# Tuning a minibinder against N-alpha-acetyltransferase 30

Target, N-alpha-acetyltransferase 30 from Schizosaccharomyces: MVTIVPYSHQYLKDICQLIQKDLSEPYSKYVYRYFVHQWPEFSFVALDNDRFIGAVICKQDVHRGTTLRGYIAMLAIVKEYRGQGIATKLTQASLDVMKNRGAQEIVLETEVDNEAAMSFYERLGFCRYKRLYRYYLNGTDAFRYILYPN

Starting minibinder, 73 residues: MTIRERLEALISALENYLAAPEPDPERQAPAARALSVLFGGFDVNFAQDQLDDMAPDGYKRMLRWAQRQLAEL

This is the structural model for those sequences.
Amino acid sequence: MVTIVPYSHQYLKDICQLIQKDLSEPYSKYVYRYFVHQWPEFSFVALDNDRFIGAVICKQDVHRGTTLRGYIAMLAIVKEYRGQGIATKLTQASLDVMKNRGAQEIVLETEVDNEAAMSFYERLGFCRYKRLYRYYLNGTDAFRYILYPN
Amino acid sequence: MTIRERLEALISALENYLAAPEPDPERQAPAARALSVLFGGFDVNFAQDQLDDMAPDGYKRMLRWAQRQLAEL
Repeated sequence: MVTIVPYSHQYLKDICQLIQKDLSEPYSKYVYRYFVHQWPEFSFVALDNDRFIGAVICKQDVHRGTTLRGYIAMLAIVKEYRGQGIATKLTQASLDVMKNRGAQEIVLETEVDNEAAMSFYERLGFCRYKRLYRYYLNGTDAFRYILYPN
Repeated sequence: MTIRERLEALISALENYLAAPEPDPERQAPAARALSVLFGGFDVNFAQDQLDDMAPDGYKRMLRWAQRQLAEL
């Protein structure tokens, strides 16, 4: 039985391991610690009974002194569990908290060649907002996507 | 650079930024570079975006967080 639960620090090691398997260039564990230590209430994990199978890592803070902005930093699902709507459940849980906590906008970035991610977020109501030139270390551009929850 | 050295560089850059009487973009850039080095794998532009997406007291929170990480080593 798949359940979505709030992040807690017991899952941090599993989250780091999952995301590092999917990355061409590893991040230090301090990226994940930064988000979950500073904004724990915006992140969620997916469990199959007690087995960790996925996570979404988020924050919400003031953008440039004026706008309360939610941010989706990372979303990952264990490979064997993909294609079952779990990413949607994880993301929606974070979006609900962001909206309930007053987010005026919610943003994320994805590589311009990641058609699956672009389609996924577009189905959730995100719109393409900006193209960011050479945003990643490998020289790939990003698209920034935005959702207005109100 | 060791993790200790990366954390110390970030702490120093944040302290220098916070010592200015007014926000100073010239002091923000070293903090963004130090944060990028600590995170690994990200361009400095990502780190700059994180610093731009903070409430004014966010630099103090990041400093306290970094100091806690250093103390736990």

The site on the target included an aromatic helix face (Y30, V31, Y34, F35) and the loop before it (Y27, S28), a largely basic stretch from K59 to R69, and a tyrosine-rich loop around Y135. All structures and outcomes here were computed by a model, with nothing measured at the bench.

Each round compared a variant with the reference, the best design up to that point. Swaps always name binder residues.

## Round 1: D49P

D49, in the binder's third helix, hydrogen-bonded to target Y135 and formed a salt bridge with target R144. According to the prediction, the D49P variant bound worse than the reference and was set aside. Proline made no steady contact. It lacks the carboxylate those bonds used, and it may also have strained the helix.

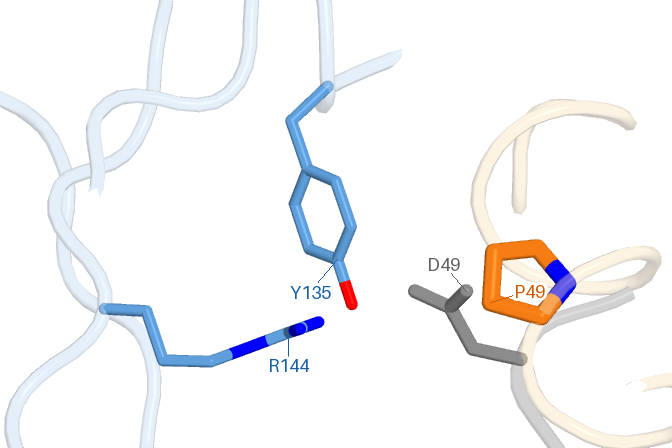
D49P beside target Y135 and R144, with the old side chain gray, the new one orange and target residues blue. Throughout, dashed lines are the polar contacts of just the one model drawn; the discussion ignores those that don't recur across predictions.

## Round 2: G40I and F42I

In a binder loop, G40 grazed target P26, Y27 and S28, while F42 packed against target Y27 and V31. If tested, G40I with F42I should come out far behind the reference. The model could not place this variant confidently. Lost glycine flexibility or lost aromatic packing could have been responsible, but the pair did not separate them.

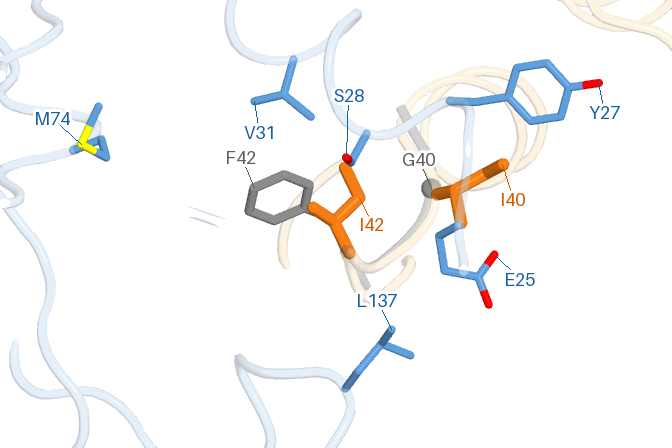
G40I and F42I near target Y27, S28 and V31.

## Round 3: F42I and Q69L

F42I was next paired with Q69L in the binder's fourth helix, where Q69 lay against target Y30 and hydrogen-bonded to target R33 and H37. The pair appeared to impair predicted binding severely and was dropped. No reliable pose emerged. F42I was a suspect, being shared with round 2, but it was never tried alone.

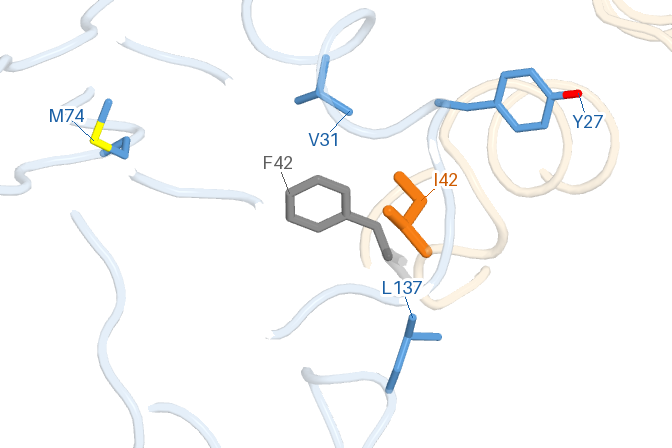
F42I near target Y27, V31, M74 and L137.

## Round 4: Q69K

Q69K changed only the glutamine facing target Y30, R33 and H37. The computed call was far worse than the reference. With no trustworthy pose, the cause could only be inferred: lysine would bring a positive charge beside target R33 and, unlike glutamine, cannot accept a hydrogen bond when charged.

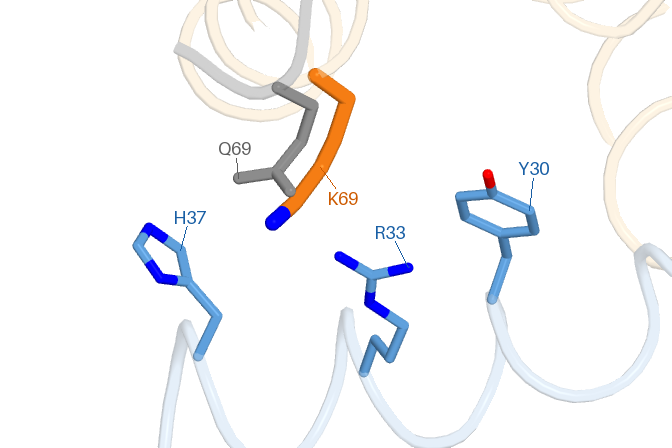
Q69K beside target Y30, R33 and H37.

## Round 5: D53Y

Binder D53, in the third helix, formed a salt bridge with target R69 and both touched and hydrogen-bonded to target H63. The D53Y variant was predicted to bind less well than the reference. Tyrosine leaned on target D61 and V62 instead, and binder Q69 lost its packing on target Y30. The ring probably could not repay the polar bonds it displaced.

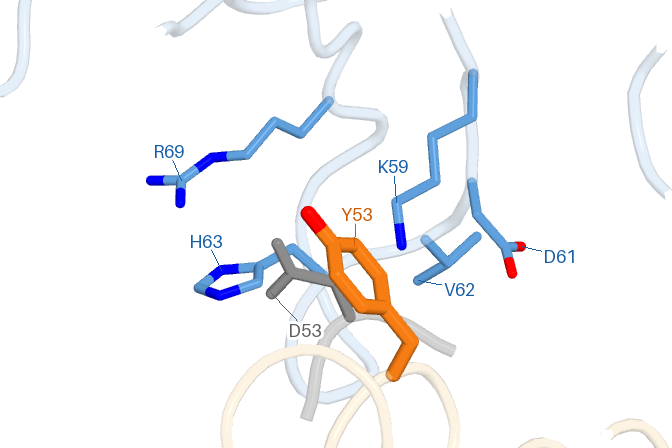
D53Y among target D61, V62, H63 and R69.

## Round 6: A55D

A55, in a binder loop, rested on target V62. In a test, A55D would be expected to trail the reference, which remained the starting design. Aspartate found no lasting partner, suggesting that a negative charge was poorly suited to this spot.

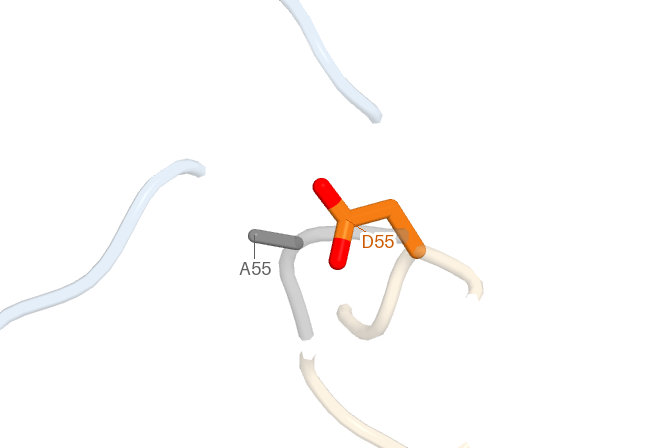
A55D, with the old binder laid onto the new pose and no target residue close enough to draw.

## Round 7: D43S

Binder loop residue D43 only brushed target Y135 and L137. D43S appeared to improve modelled binding, and this variant became the reference.

Serine hydrogen-bonded to the backbone of target Y135. Binder N45 gained bonds to the backbone of target Y133 and R134, and binder D49 packed on Y135, although binder W65 lost its bond to target H37. A small, neutral hydroxyl probably let this segment settle closer to the target's loop.

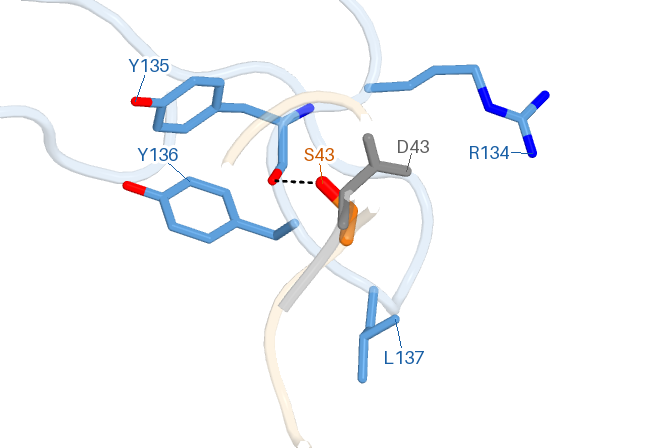
D43S against target R134, Y135, Y136 and L137.

## Round 8: F46D

In the new reference, F46 in the binder's third helix lay against target Y135. For F46D, the predicted verdict was far worse, and the swap was discarded. The pose was too uncertain to read. Aspartate likely offered too little reach and surface to pack against the tyrosine.

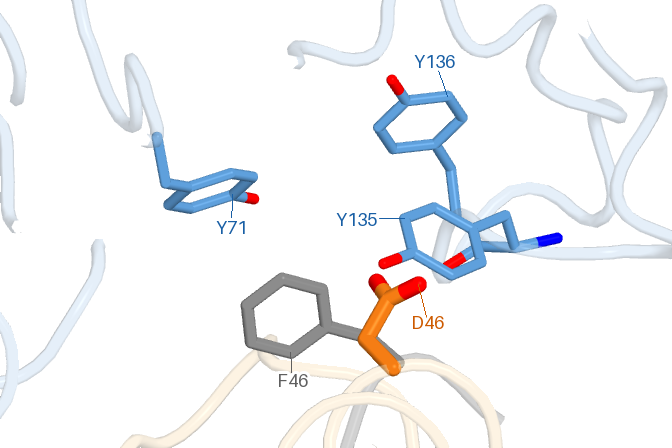
F46D, laid onto the earlier design's pose, near target Y71, Y135 and Y136.

## Round 9: G41E

G41, in a binder loop, made glancing contact with target E25, P26, Y27 and L137. The model had the G41E variant binding more weakly than the reference. Glutamate packed on target S28 and Y32 and hydrogen-bonded to Y32. However, binder L38 and F39 lost backbone bonds to S28, and binder F42 left target Y27. Making room for a side chain apparently cost more than its contacts returned.

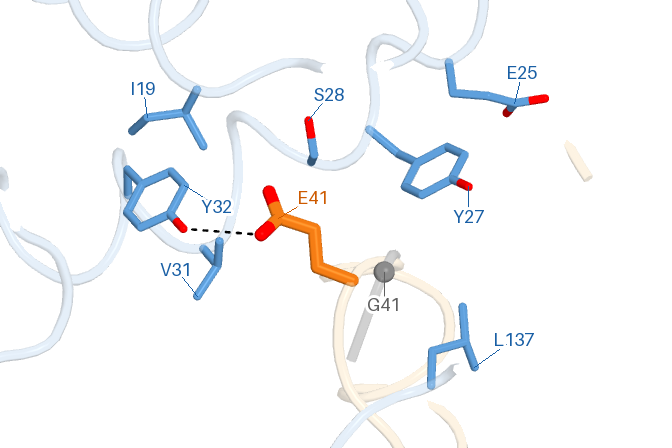
G41E near target Y27, S28 and Y32.

## Round 10: F46R

F46R again replaced the binder phenylalanine resting on target Y135. If tested, this variant should finish ahead of the reference, so the swap was carried forward with D43S.

Arginine kept the packing on Y135 and added a hydrogen bond to target Y27, while binder Q50 gained one to target Y71. Read with F46D, this suggested that polarity alone was not enough: the position suited a side chain long enough to lie along one tyrosine and reach another with its tip.

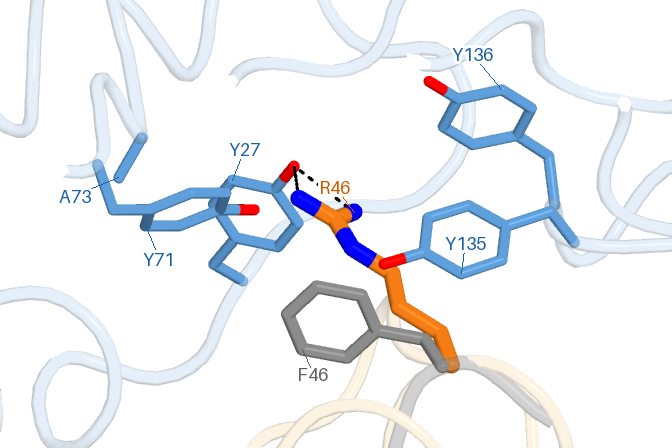
F46R among target Y27, Y71 and Y135.

## Round 11: F39I

F39, in the binder's second helix, nestled against target Y30, V31 and Y34 while its backbone bonded to target S28. F39I appeared to weaken predicted binding greatly and was not kept. Isoleucine preserved the backbone bonds but no longer reached Y30, and the bond from binder Q50 to target Y71 disappeared. A shorter, branched side chain probably could not span the aromatic face.

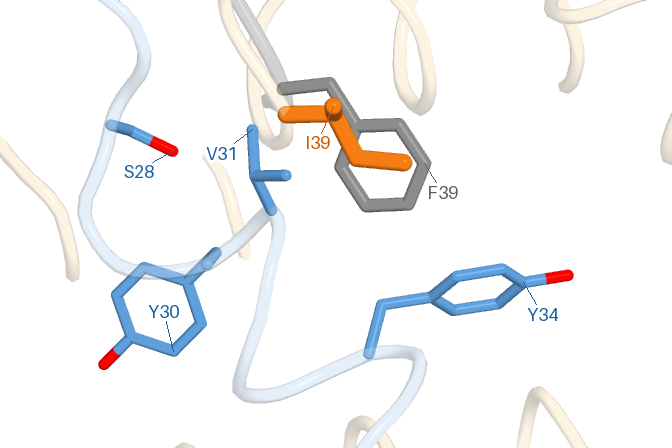
F39I against target S28, Y30, V31 and Y34.

## Round 12: F42W and A55S

Binder F42 sat on target Y27 and V31, and binder A55 now shared a backbone hydrogen bond with target G65. The computed call for F42W with A55S was better, and both swaps joined the reference.

Tryptophan kept the old packing and extended it to target F35, whereas serine had no steady contact. Binder R46 also gained a bond to target Y71, and binder D53 traded a salt bridge with target K59 for one with target R64. The larger ring was a plausible contributor, but neither swap was tried alone.

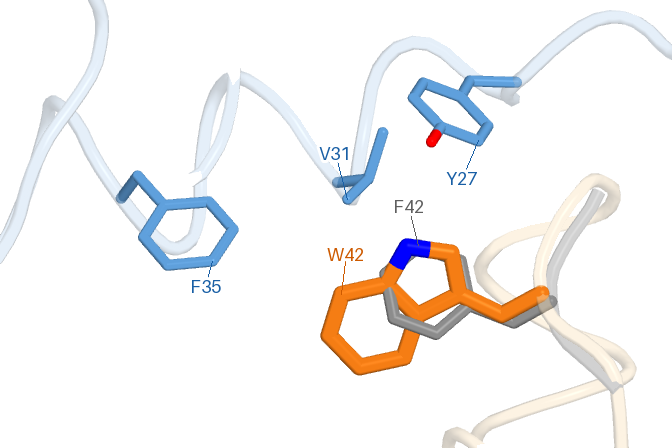
F42W against target Y27, V31 and F35.

## Round 13: F39D

Binder F39 still covered target Y30, V31 and Y34. According to the prediction, F39D bound worse than the reference. Aspartate hydrogen-bonded to the backbone of target K29, Y30 and V31 but gave up the packing on Y30 and Y34, and binder W42 and R46 lost contacts with target Y27. The new bonds may have partly offset the missing ring.

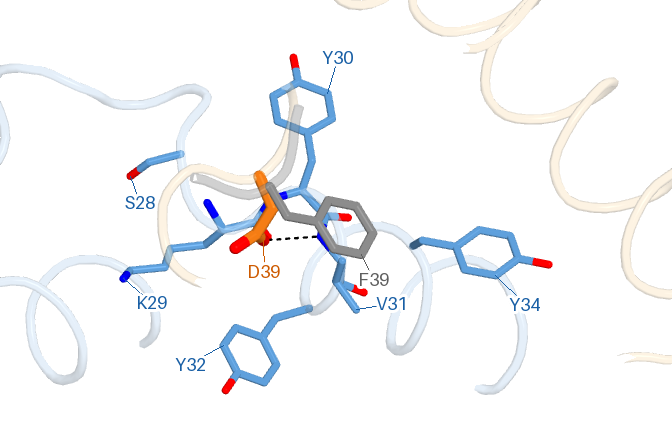
F39D near target K29, Y30, V31 and Y34.

## Round 14: D53Q and R61T

Binder D53 formed salt bridges with target R64 and R69, and R61, in the binder's fourth helix, paired with target D61. If tested, D53Q with R61T should come out level with the reference, so neither was adopted. Glutamine hydrogen-bonded to target H63 and R69, while threonine scarcely reached target Q38. Unless the swaps offset each other, hydrogen bonds could apparently stand in for charge at position 53.

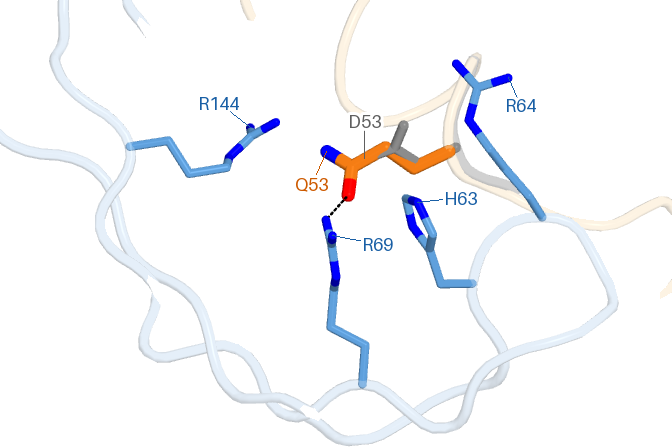
D53Q beside target H63, R64 and R69.

## Round 15: L7I

L7, in the binder's first helix, touched target Y30. L7I appeared to have little effect on computed binding, and leucine stayed. Isoleucine met the same ring, suggesting that either hydrophobic shape served.

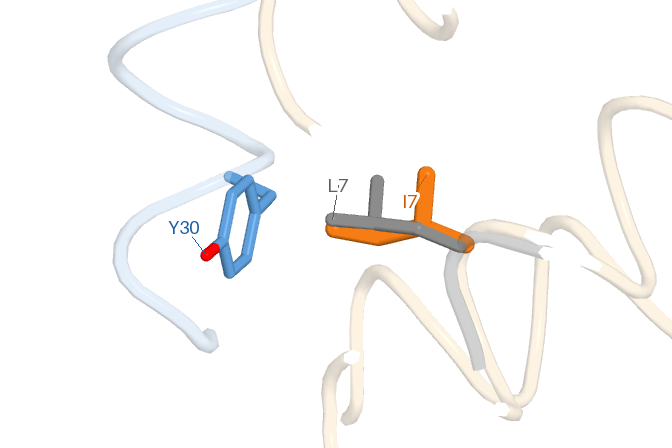
L7I beside target Y30.

## Round 16: F39W and M62Y

Binder F39 and M62, the latter in the fourth helix, both packed on target Y34, with F39 also covering target Y30 and V31. The predicted call for F39W with M62Y was far worse, and the reference stood. Both new rings kept those partners, but binder L7 lost its packing on Y30 and binder W65 its packing on target R33. Crowding was possible, though the contacts did not clearly explain so large a drop or single out either swap.

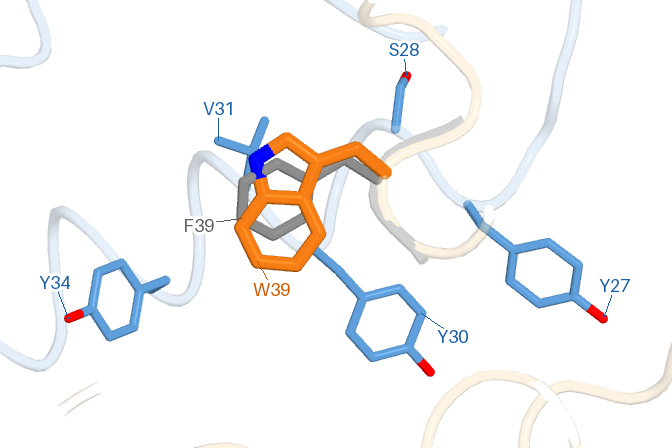
F39W against target Y30, V31 and Y34.

## Round 17: R61Q

R61Q replaced the binder arginine that paired with target D61. The variant was predicted to bind about as well as the reference, so arginine remained. Glutamine packed against and hydrogen-bonded to target Q38, which binder W65 also touched. As in round 14, the salt bridge seemed replaceable.

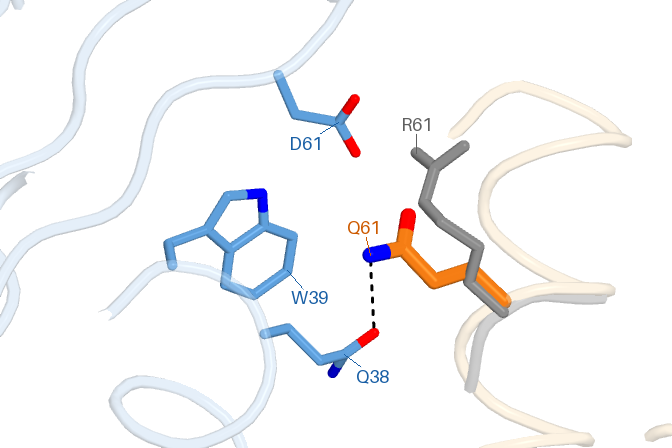
R61Q near target Q38, W39 and D61.

## What this target wants from a binder

The best design carried F42W, D43S, F46R and A55S. It had a confidently modelled interface and was predicted to bind far better than the start.

Final sequence: MTIRERLEALISALENYLAAPEPDPERQAPAARALSVLFGGWSVNRAQDQLDDMSPDGYKRMLRWAQRQLAEL

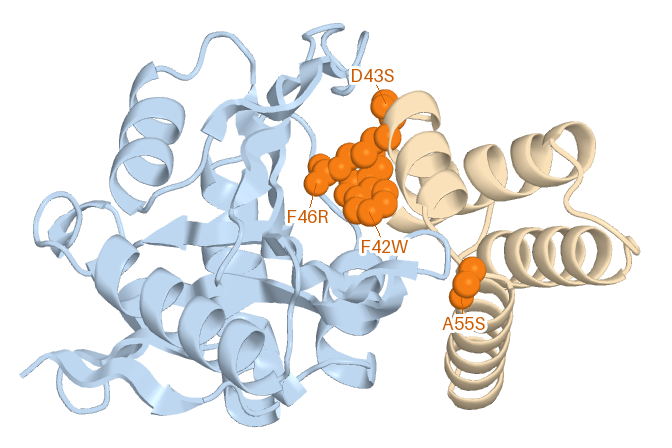
The final complex, with the target pale blue, the binder pale orange and side chains that differ from the start as orange spheres.

On the target's aromatic face, the predictions favored phenylalanine at binder position 39, spanning target Y30, V31 and Y34, and a large ring at 42, where tryptophan was assessed only alongside A55S. Glycine at 41 suited the close approach to the target's backbone. Near target Y135, they favored a small hydroxyl at binder position 43, arginine at 46 to combine packing with hydrogen bonding, and aspartate at 49 facing target R144. Binder position 53 suited a polar partner for target H63 and R69, and binder position 69 a glutamine for target R33 and H37. Binder positions 7 and 61 were more forgiving.

On the binder, the predictions argued against proline at 49, lysine at 69, tyrosine at 53, isoleucine at 39, and acidic side chains at 39, 41, 46 or 55. They also disfavored both pairs containing F42I, and enlarging 39 and 62 together.